# Fitting a minibinder to hopanoid C-3 methylase

This site on hopanoid C-3 methylase from Bacillota asks a binder to cover aromatic and aliphatic side chains while accommodating the charged and polar groups among them. Much of the surface is loop, where backbone groups also need hydrogen-bond partners once water is displaced.

Target sequence: MTREELYQSIYTHDTIYLPPHEQTTAALEVSLGCSWHRCTFCDFAKDTFQVHSLERIEHDLKILAELRPGDTRLFFLGENAFCMDARRLLEIIELVRRYMPKVREYAMYSRADDILRKSDQELEELADAGVKALHIGVESGSDSILEARNKGVTSSQIIRALKSLDRVGIDYYLTVIPGLGGRSFSRLHAIETARMLNEVRPRNIWCLKLKLWEDTPLYREAAAGMFEEMTPDEILREERLLIENLKVTDCLFEDTTVLDQFTIQGMLPGQKDELLRAIDYLLSL

Starting minibinder, 87 residues: SRKEMMLEMVNELKELYKELIKELKEALRNGGSLEEVMEKYEEKLEEVAEKYVSKAEDEDDRRFIMSQAAYMLEKMKIKYIIFSPLQ

Here is the predicted structure of the unmutated complex.
């Protein structure tokens, strides 16, 4: 088998989705699908949720060790890998240490409620074992929007989860969905999200504008006139309001979906004016 | 219009990215040099950026064009890094 064929053999799908900060991180597939499946705006996930067996993970680790013997960090691939209990994650990490002993750091996707289900002791054990970063879908700081979209957590629960990560030294990289509140709740979305984010210390805020997928409850709400989809310019003005109200530090802000085509990015707080200038430029087009 | 020009520029950058991926895959299959492919597309990216900078009417145009080119270069470098262990 070629090296490319070996690489493809350890992933279920041809395309793997890694967050921006993990694009070059070696990936180990530990689960498929999303354990939640109740968000009204997601076109997730035709895969049945499953956690891979230790035997499969061990098989895949032998191949990954051959392909990437010098890696110091792994990404545990799965839409919501942190939903596994702490014992299972530690078992996987022990296998990684056996086959890829230079790996000292781990990152993965998480929901806020997956964090809340773990004790402070379990989070400390995971941090001590090398869990360094969690990539978490927020997607708003507004409780009315979170409830309307059936996200399953409140803003105070999100803050509590993130502060528990602060206590054990796990970094977090957050996604936010501009447009999620629709036209009527656009200001609420921006202001309440900034307020929530200002209470915590994210390393990254990644904005991905709302897309109305035809097979979702939110699409049907929009078709029924119950949700007012925002224009690209309106979304960009909402994002401007969000950035204006952010007080976070040491945080990369990025949006890869600006006017559906462009990317803006900048380190906060130092490049805040630069981000606002880029938005104003784009609105002037 | 300025908007049409910026959309055209981003589309050209996206096409370079698609071609880079295609040529990286071909080099993997044929035992070619990934480094030579990457150098080729870094030059092409610079050429596209210079083309649109020459059409810029003010510093805001220039700054925006350069920011999008820099982002595309970052994406290209990521792909090069991902493919390198597969040689």
């Amino acid at each position: 088998m070629t090296r490319e064929e070996l690489y493809q053999s350890i992933y279920t799908h041809d395309t793997i989705y890694l967050p921006p900060h993990e694009q070059t991180t070696a990936a180990l597939e530990v689960s498929l699908g999303c354990s939640w499946h109740r968000c009204t705006f997601c076109d997730f996930a035709k895969d049945t949720f499953q956690v891979h067996s230790l035997e499969r993970i061990e098989h895949d680790l032998k191949i990954l060790a051959e392909l990437r013997p010098g890696d110091t960090r792994l990404f545990f691939l799965g839409e919501n890998a942190f939903c596994m209990d702490a014992r299972r994650l530690l078992e996987i990490i022990e296998l990684v240490r056996r086959y890829m002993p230079k790996v000292r750091e781990y990152a993965m996707y998480s929901r806020a409620d997956d964090i809340l289900r773990k004790s402070d002791q379990e989070l400390e054990e995971l941090a001590d074992a090398g869990v360094k970063a969690l990539h978490i879908g927020v997607e708003s700081g507004s409780d009315s929007i979170l409830e309307a979209r059936n996200k399953g957590v409140t803003s105070s629960q999100i803050i509590r989860a993130l502060k528990s990560l602060d206590r054990v030294g796990i970094d977090y990289y957050l996604t936010v969905i501009p447009g999620l509140g629709g036209r009527s709740f656009s200001r609420l979305h921006a202001i309440e999200t900034a307020r929530m984010l200002n209470e915590v210390r994210p390393r990254n805020i990644w904005c991905l504008k709302l897309k109305l997928w035809e097979d979702t409850p939110l699409y049907r709400e929009a078709a029924a006139g119950m949700f007012e989809e925002m224009t690209p310019d309106e979304i960009l003005r909402e994002e401007r309001l969000l950035i204006e109200n952010l007080k976070v530090t040491d945080c990369l802000f990025e949006d890869t979906t600006v006017l559906d085509q462009f990317t803006i990015q900048g380190m906060l707080p130092g490049q805040k004016d630069e981000l606002l200038r880029a938005i104003d430029y784009l609105l002037s087009l | 219009s300025r908007k049409e020009m910026m959309l055209e520029m981003v589309n050209e950058l996206k096409e370079l990215y698609k071609e880079l991926i295609k040529e990286l895959k071909e080099a993997l299959r044929n035992g070619g040099s990934l480094e030579e492919v990457m150098e080729k597309y870094e030059e092409k990216l610079e050429e596209v950026a210079e083309k649109y900078v020459s059409k810029a009417e003010d510093e805001d145009d220039r700054r925006f064009i350069m920011s999008q080119a820099a982002y595309m270069l970052e994406k290209m470098k990521i792909k090069y890094i991902i493919f390198s262990p597969l040689q």

The binder's helix 1 and the early part of helix 3 meet the target around Phe262, Tyr281 and Leu285. Helix 3 then runs past target Thr24 and ends near target Arg3 and Tyr7. All structures and binding outcomes here are computational estimates, and none has been measured. Each candidate is made from the reference, the best design so far, which is initially the starting sequence.

## Candidate 1: M6R/Y71M

Binder Met6, in helix 1, lies against target Phe262 and Leu285, while binder Tyr71, in helix 3, rests on target Thr263. Predicted affinity falls sharply, and both substitutions are dropped.

No reliable pose emerges, so the new contacts are unknown. Putting arginine's charge on a nonpolar patch is a plausible cause, but losing the tyrosine ring could also matter.

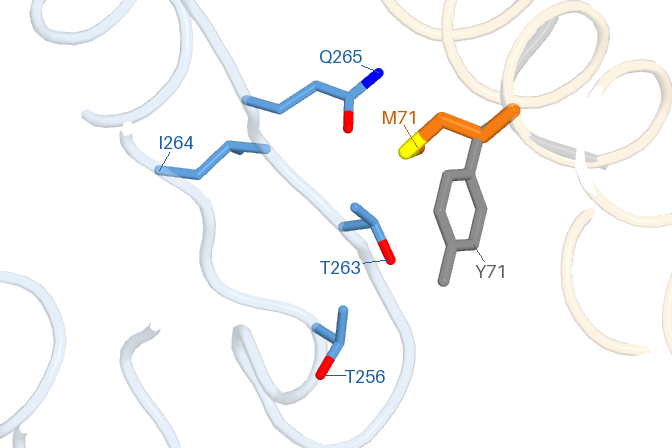
Y71M is laid onto the earlier design's pose near target Thr256, Thr263 and Gln265, with the old side chain gray, the new one orange and target residues blue. These views use one predicted model apiece and draw its polar contacts as dashes; a bond that most other predictions lack is treated as absent in the text.

## Candidate 2: R2I/L86F

At opposite ends of the binder, Arg2 grazes target Tyr281 and Leu285, and Leu86 sits against target Tyr7. This pair underperforms in silico.

Ile2 meets target Leu285, and Phe86 spreads over target Arg3, Tyr7 and Leu67, but binder Gln87 loses its backbone hydrogen bond to target Arg3. That loss may outweigh the added packing, though neither substitution can be singled out.

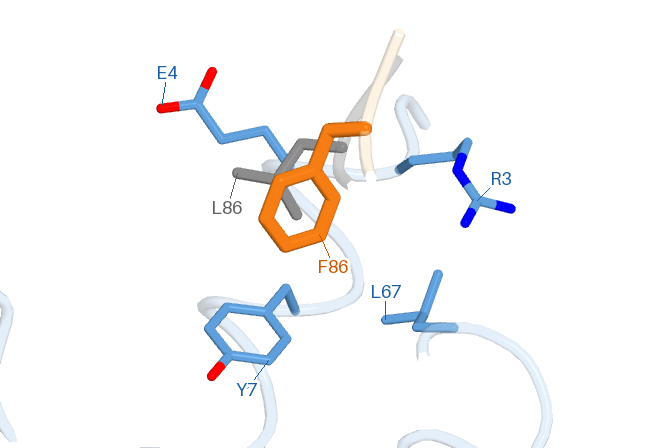
L86F is shown with target Arg3, Glu4, Tyr7 and Leu67.

## Candidate 3: R2E/Q68T

Binder Arg2 is peripheral, whereas binder Gln68, in helix 3, contacts target Phe262 and hydrogen-bonds to the backbone of target Thr263. The predicted effect is negative.

Glu2 settles against target Leu285, but Thr68 makes no lasting contact. Threonine is probably too short to reach the backbone as glutamine does.

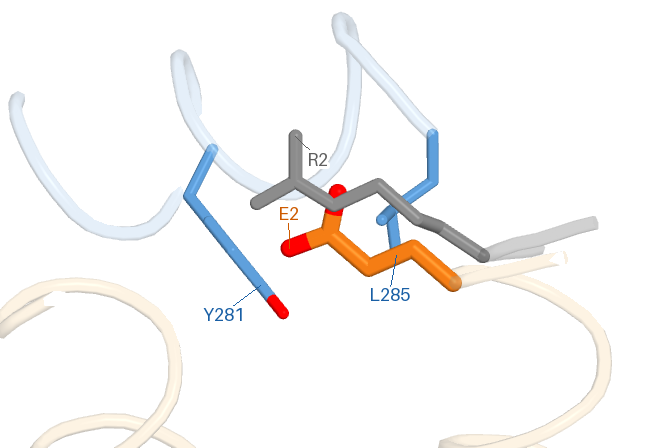
R2E appears beside target Tyr281 and Leu285.

## Candidate 4: L28E/E74I

Binder Leu28 in helix 1 only brushes target Glu4, as binder Glu74 in helix 3 does target Gln265. Replacing them is predicted to diminish binding.

Glu28 has no stable partner, and Ile74 stays marginal. The binder's tail, residues 85 to 87, loses its contacts with target Arg3 and Tyr7. Repulsion between the new carboxylate and target Glu4 may displace this end of the interface.

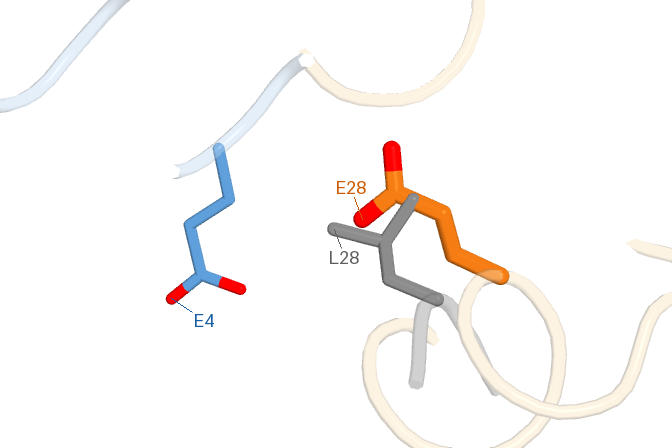
L28E is drawn with target Glu4.

## Candidate 5: K25R/P85W

Binder Lys25, in helix 1, has no persistent target contact, and binder Pro85, near the end of helix 3, makes a backbone hydrogen bond to target Arg3. Predicted affinity rises, and this candidate becomes the reference.

Trp85 keeps that bond and lies against target Thr24 and Arg68. Arg25 just reaches target Glu4, and binder Tyr71 picks up target Thr256. Added packing at position 85, or relief from proline's backbone constraint, may explain the gain, although the arginine could contribute.

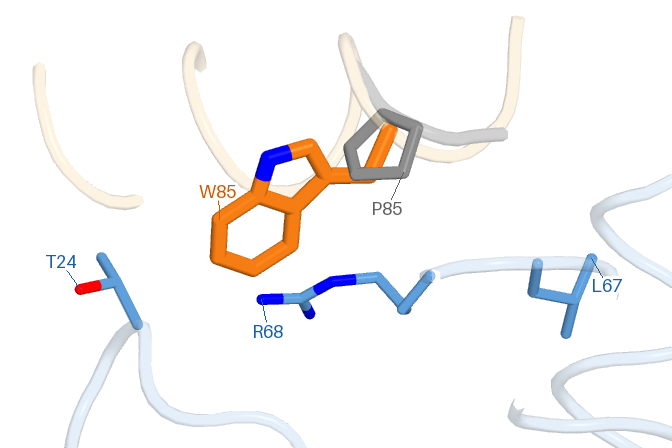
P85W is shown among target Thr24, Leu67 and Arg68.

## Candidate 6: L86Y/Q87R

In the new reference, binder Leu86 contacts target Glu4 and Tyr7, and the terminal Gln87 has its backbone bond to target Arg3. Predicted affinity is essentially unchanged, so the reference stays.

Tyr86 and Arg87 reproduce those contacts, and a backbone bond need not depend on the side chain. Binder Trp85 gains target Tyr7 while binder Leu28 leaves target Glu4, perhaps an even trade.

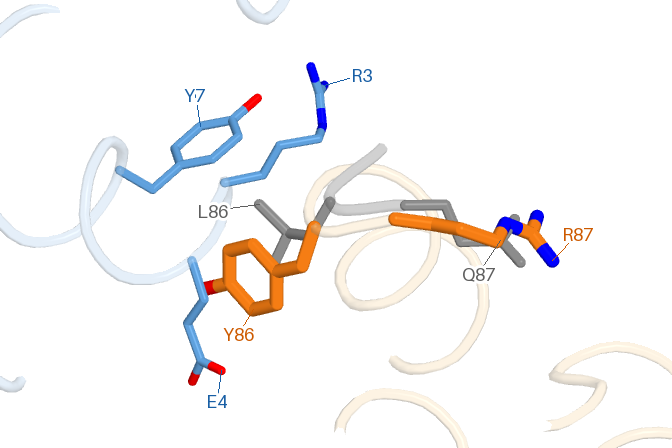
L86Y/Q87R is seen with target Arg3, Glu4 and Tyr7.

## Candidate 7: L28F/I82L

Binder Leu28 rests on target Glu4 in the reference, and binder Ile82 in helix 3 skims target Gln23. The candidate is expected to be a weaker binder.

Phe28 holds no steady contact, and Leu82 only grazes target Gln23 and Thr24, although binder Leu86 gains a backbone bond to target Arg3. The rigid ring may fit poorly where leucine sat.

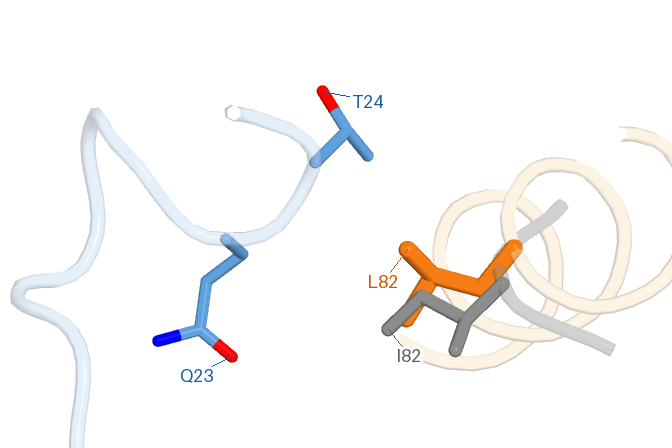
I82L appears with target Gln23 and Thr24.

## Candidate 8: V10Y/R63Y

Binder Val10 in helix 1 touches target Gln261 and Phe262, while binder Arg63 in helix 3 sits near the like charge of target Arg277. The predicted effect is neutral, and neither substitution is kept.

Tyr10 retains the packing and hydrogen-bonds to the backbone of target Gln261. Tyr63 removes the charge pairing and brushes target Glu274. Losses elsewhere may cancel these benefits, including binder Met6's contact with target Phe262 and binder Lys14's bond to target Gln261.

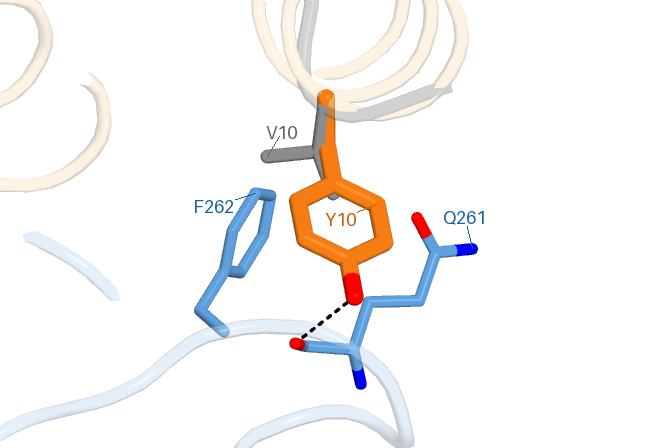
V10Y is drawn with target Gln261 and Phe262.

## Candidate 9: R29H/W85V

Binder Arg29 in helix 1 forms a salt bridge with target Glu4, and binder Trp85 covers target Thr24 and Arg68. In silico the candidate roughly matches the reference, which is retained.

His29 hydrogen-bonds to target Glu4. Val85 gives up target Thr24 but keeps the Arg68 contact and the backbone bond to Arg3, suggesting that a large ring is not essential here.

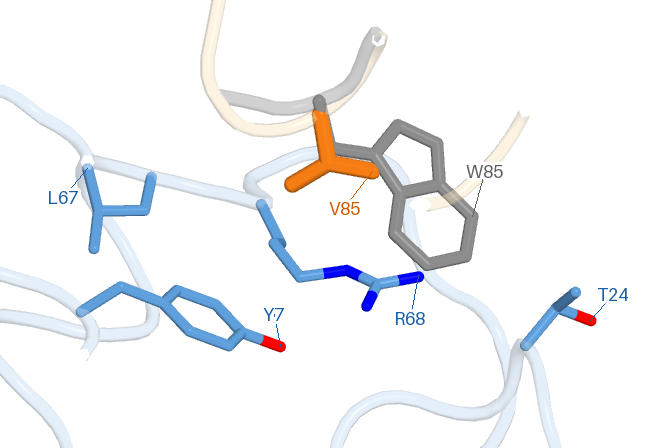
W85V is shown with target Tyr7, Thr24, Leu67 and Arg68.

## Candidate 10: L28F/D61L

Binder Leu28 contacts target Glu4, and binder Asp61 in helix 3 hydrogen-bonds to target Tyr281. With both replaced, predicted affinity falls.

Leu61 trades the bond for nonpolar contact, and binder Phe64 comes off target Tyr281. Phe28 scarcely reaches target Glu4, whose salt bridge to binder Arg29 disappears. Either site could be responsible, though L28F has now appeared in two unfavorable pairs.

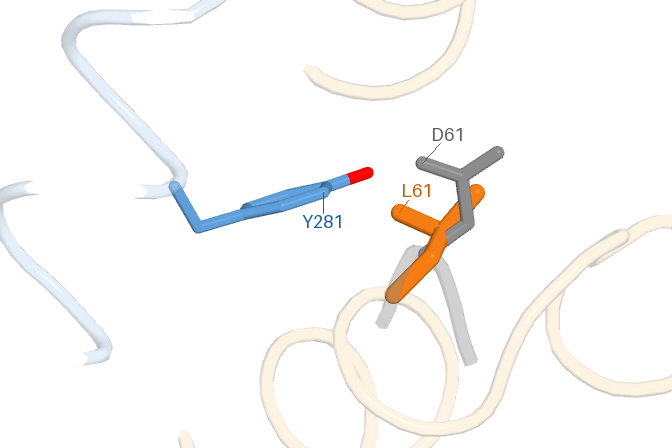
D61L appears beside target Tyr281.

## Candidate 11: K3R/F64Y

Binder Lys3 lies along target Leu285, and binder Phe64 in helix 3 nestles among target Phe262, Tyr281 and Leu282. These conservative substitutions are predicted to diminish binding.

Both new residues keep those partners, and Tyr64 adds a hydrogen bond to the backbone of target Thr263. However, binder Gln68 loses target Phe262, and binder Tyr71 loses target Thr256. The hydroxyl may crowd Gln68, which bonds to the same target residue, or cost more to desolvate than it repays.

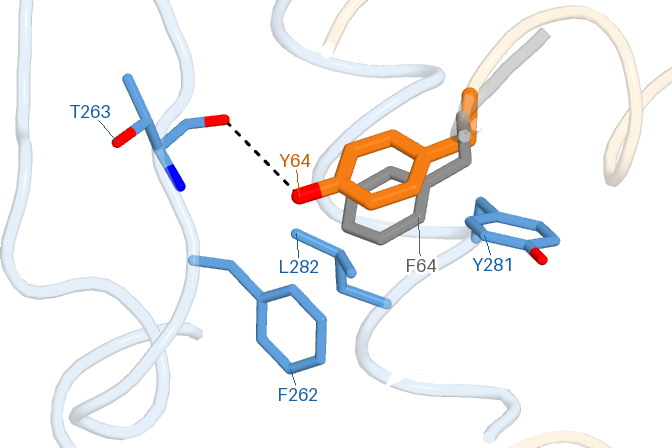
F64Y is shown among target Phe262, Thr263, Tyr281 and Leu282.

## Candidate 12: K14N/I82T

Binder Lys14 in helix 1 hydrogen-bonds to target Gln261, while binder Ile82 is at the fringe by target Gln23. Predicted affinity holds about level, leaving the reference in place.

Asn14 and Thr82 make only glancing contact with those partners. The lysine's bond seems to be worth little, perhaps because water can readily replace it.

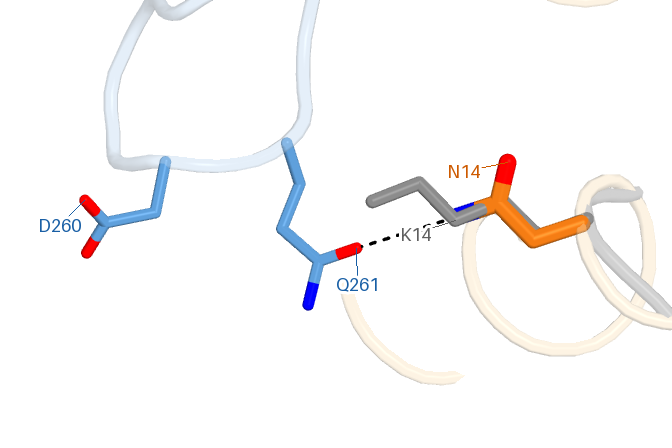
K14N is drawn with target Asp260 and Gln261.

## Candidate 13: V10L/D60L

Leucine replaces binder Val10, next to target Gln261 and Phe262, and binder Asp60, which leans on target Tyr281 from helix 3. There is no clear change in predicted binding, and the pair is set aside.

Leu60 keeps its partner, and Leu10 extends to target Asp260. Binder Lys14 swaps its bond with target Gln261 for a salt bridge to that aspartate. The contacts appear to be redistributed without net benefit.

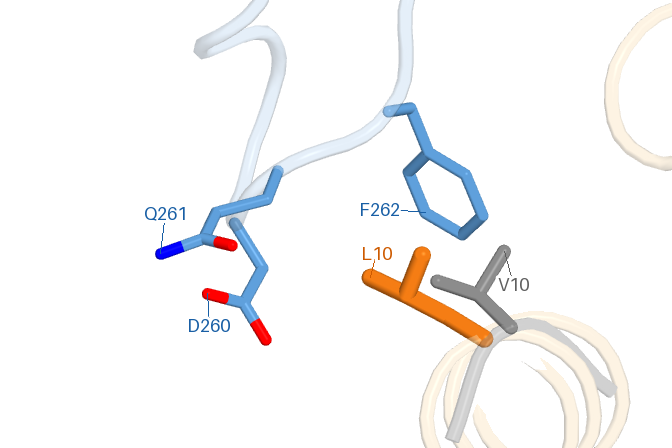
V10L is seen with target Asp260, Gln261 and Phe262.

## Candidate 14: K14R/I78V

Binder Lys14 bonds to target Gln261, and binder Ile78 in helix 3 sits against target Gln23 and Thr24. The candidate performs on a par with the reference in silico and is not carried forward.

Arg14 hydrogen-bonds to both side chain and backbone of target Gln261, and Val78 keeps isoleucine's partners. Binder Tyr71 gains a bond to target Gln265's backbone, but binder Met6 leaves target Leu285. The extra polar bonds may merely offset lost packing.

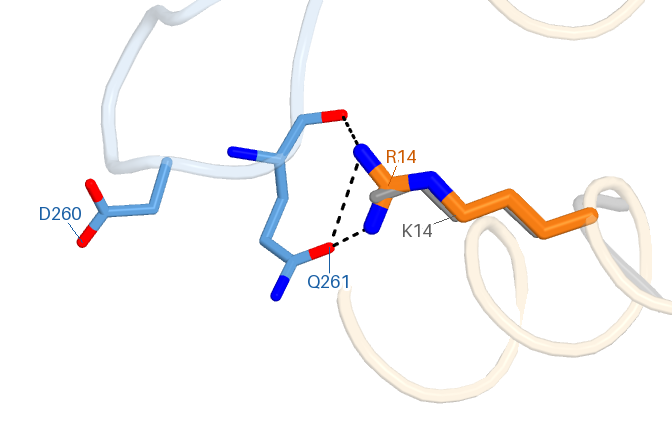
K14R appears with target Asp260 and Gln261.

## Candidate 15: M6L/L86F

Binder Met6 spans target Phe262 and Leu285, and binder Leu86 contacts target Glu4 and Tyr7. The substitutions are predicted to boost binding, and both enter the reference.

Leu6 adds target Tyr281, Phe86 adds target Arg3, and binder Trp85 extends to target Tyr7 and Ala26. Binder Leu28 and Arg29 lose their contacts with target Glu4. Fuller packing at both ends probably outweighs that loss. Since L86F also featured in unfavorable candidate 2, either Leu6 supplies the gain or phenylalanine's value depends on its surroundings.

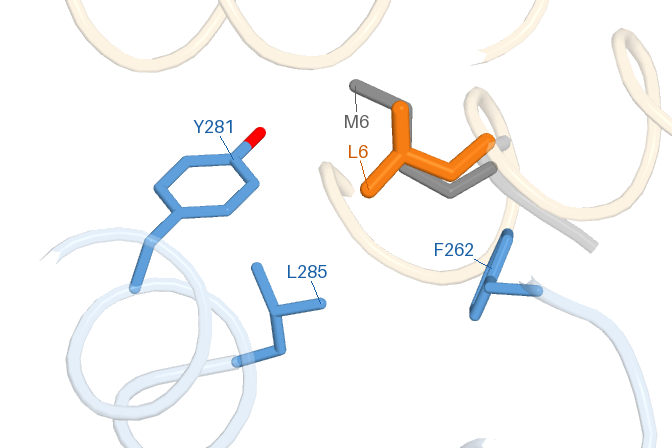
M6L is shown among target Phe262, Tyr281 and Leu285.

## Candidate 16: L7V/F64Y

Binder Leu7 in helix 1 rests on target Gln261, and binder Phe64 still contacts target Phe262, Tyr281 and Leu282. Against the updated reference, this pair underperforms in silico.

Val7 hardly reaches the target, and binder Lys14 loses its bond to target Gln261. Tyr64 again bonds to target Thr263's backbone while binder Gln68 again loses target Phe262. The repetition points toward the hydroxyl, although F64Y is never tested alone.

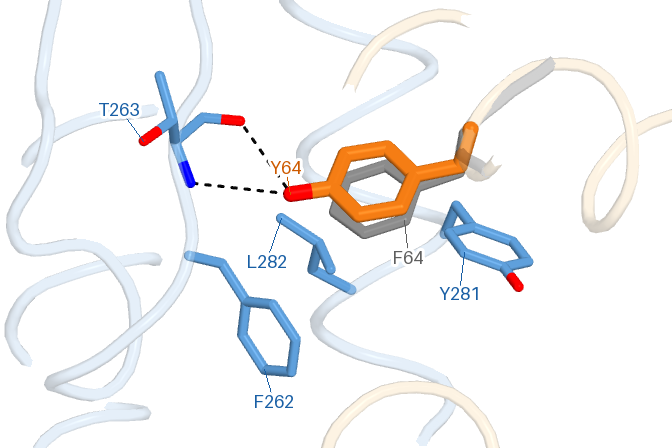
F64Y is drawn with target Phe262, Thr263, Tyr281 and Leu282.

## What this target wants from a binder

The best design is candidate 15, carrying M6L/K25R/P85W/L86F, with predicted affinity far above that of the start.

Final sequence: SRKEMLLEMVNELKELYKELIKELREALRNGGSLEEVMEKYEEKLEEVAEKYVSKAEDEDDRRFIMSQAAYMLEKMKIKYIIFSWFQ

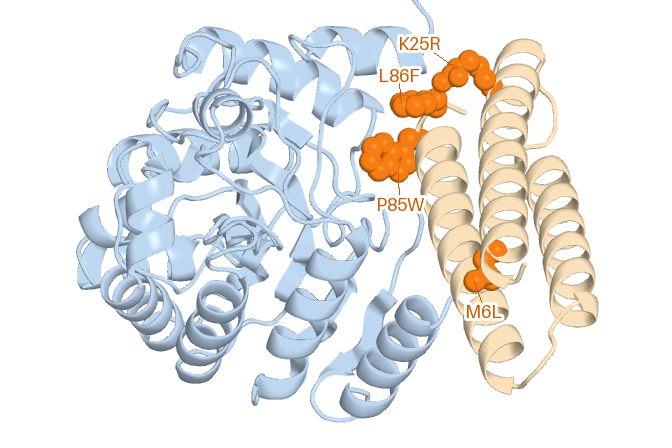
The final complex has the target in pale blue and the binder in pale orange, with side chains that differ from the start as orange spheres.

The predictions favor nonpolar packing at both ends of the site. Around target Phe262, Tyr281 and Leu285, that means leucine at binder position 6 and phenylalanine at 64, flanked by hydrogen bonds from binder Asp61 and Gln68. Binder Tyr71 and an aliphatic residue at 78 cover the middle.

At the other end, the favored tail keeps its backbone bonds to target Arg3. Tryptophan or valine at binder position 85 reaches target Arg68, and a bulky residue at 86, phenylalanine in the best design, covers target Tyr7. Binder Arg25 ends up in a salt bridge with target Glu4.

Binder positions 10 and 14 tolerate variety, and extra hydrogen bonds there bring no evident predicted gain. With the caution that every substitution comes paired with another, the predictions argue against a charge at binder position 6, glutamate or phenylalanine at 28, a hydroxyl on the ring at 64 and a shortened side chain at 68.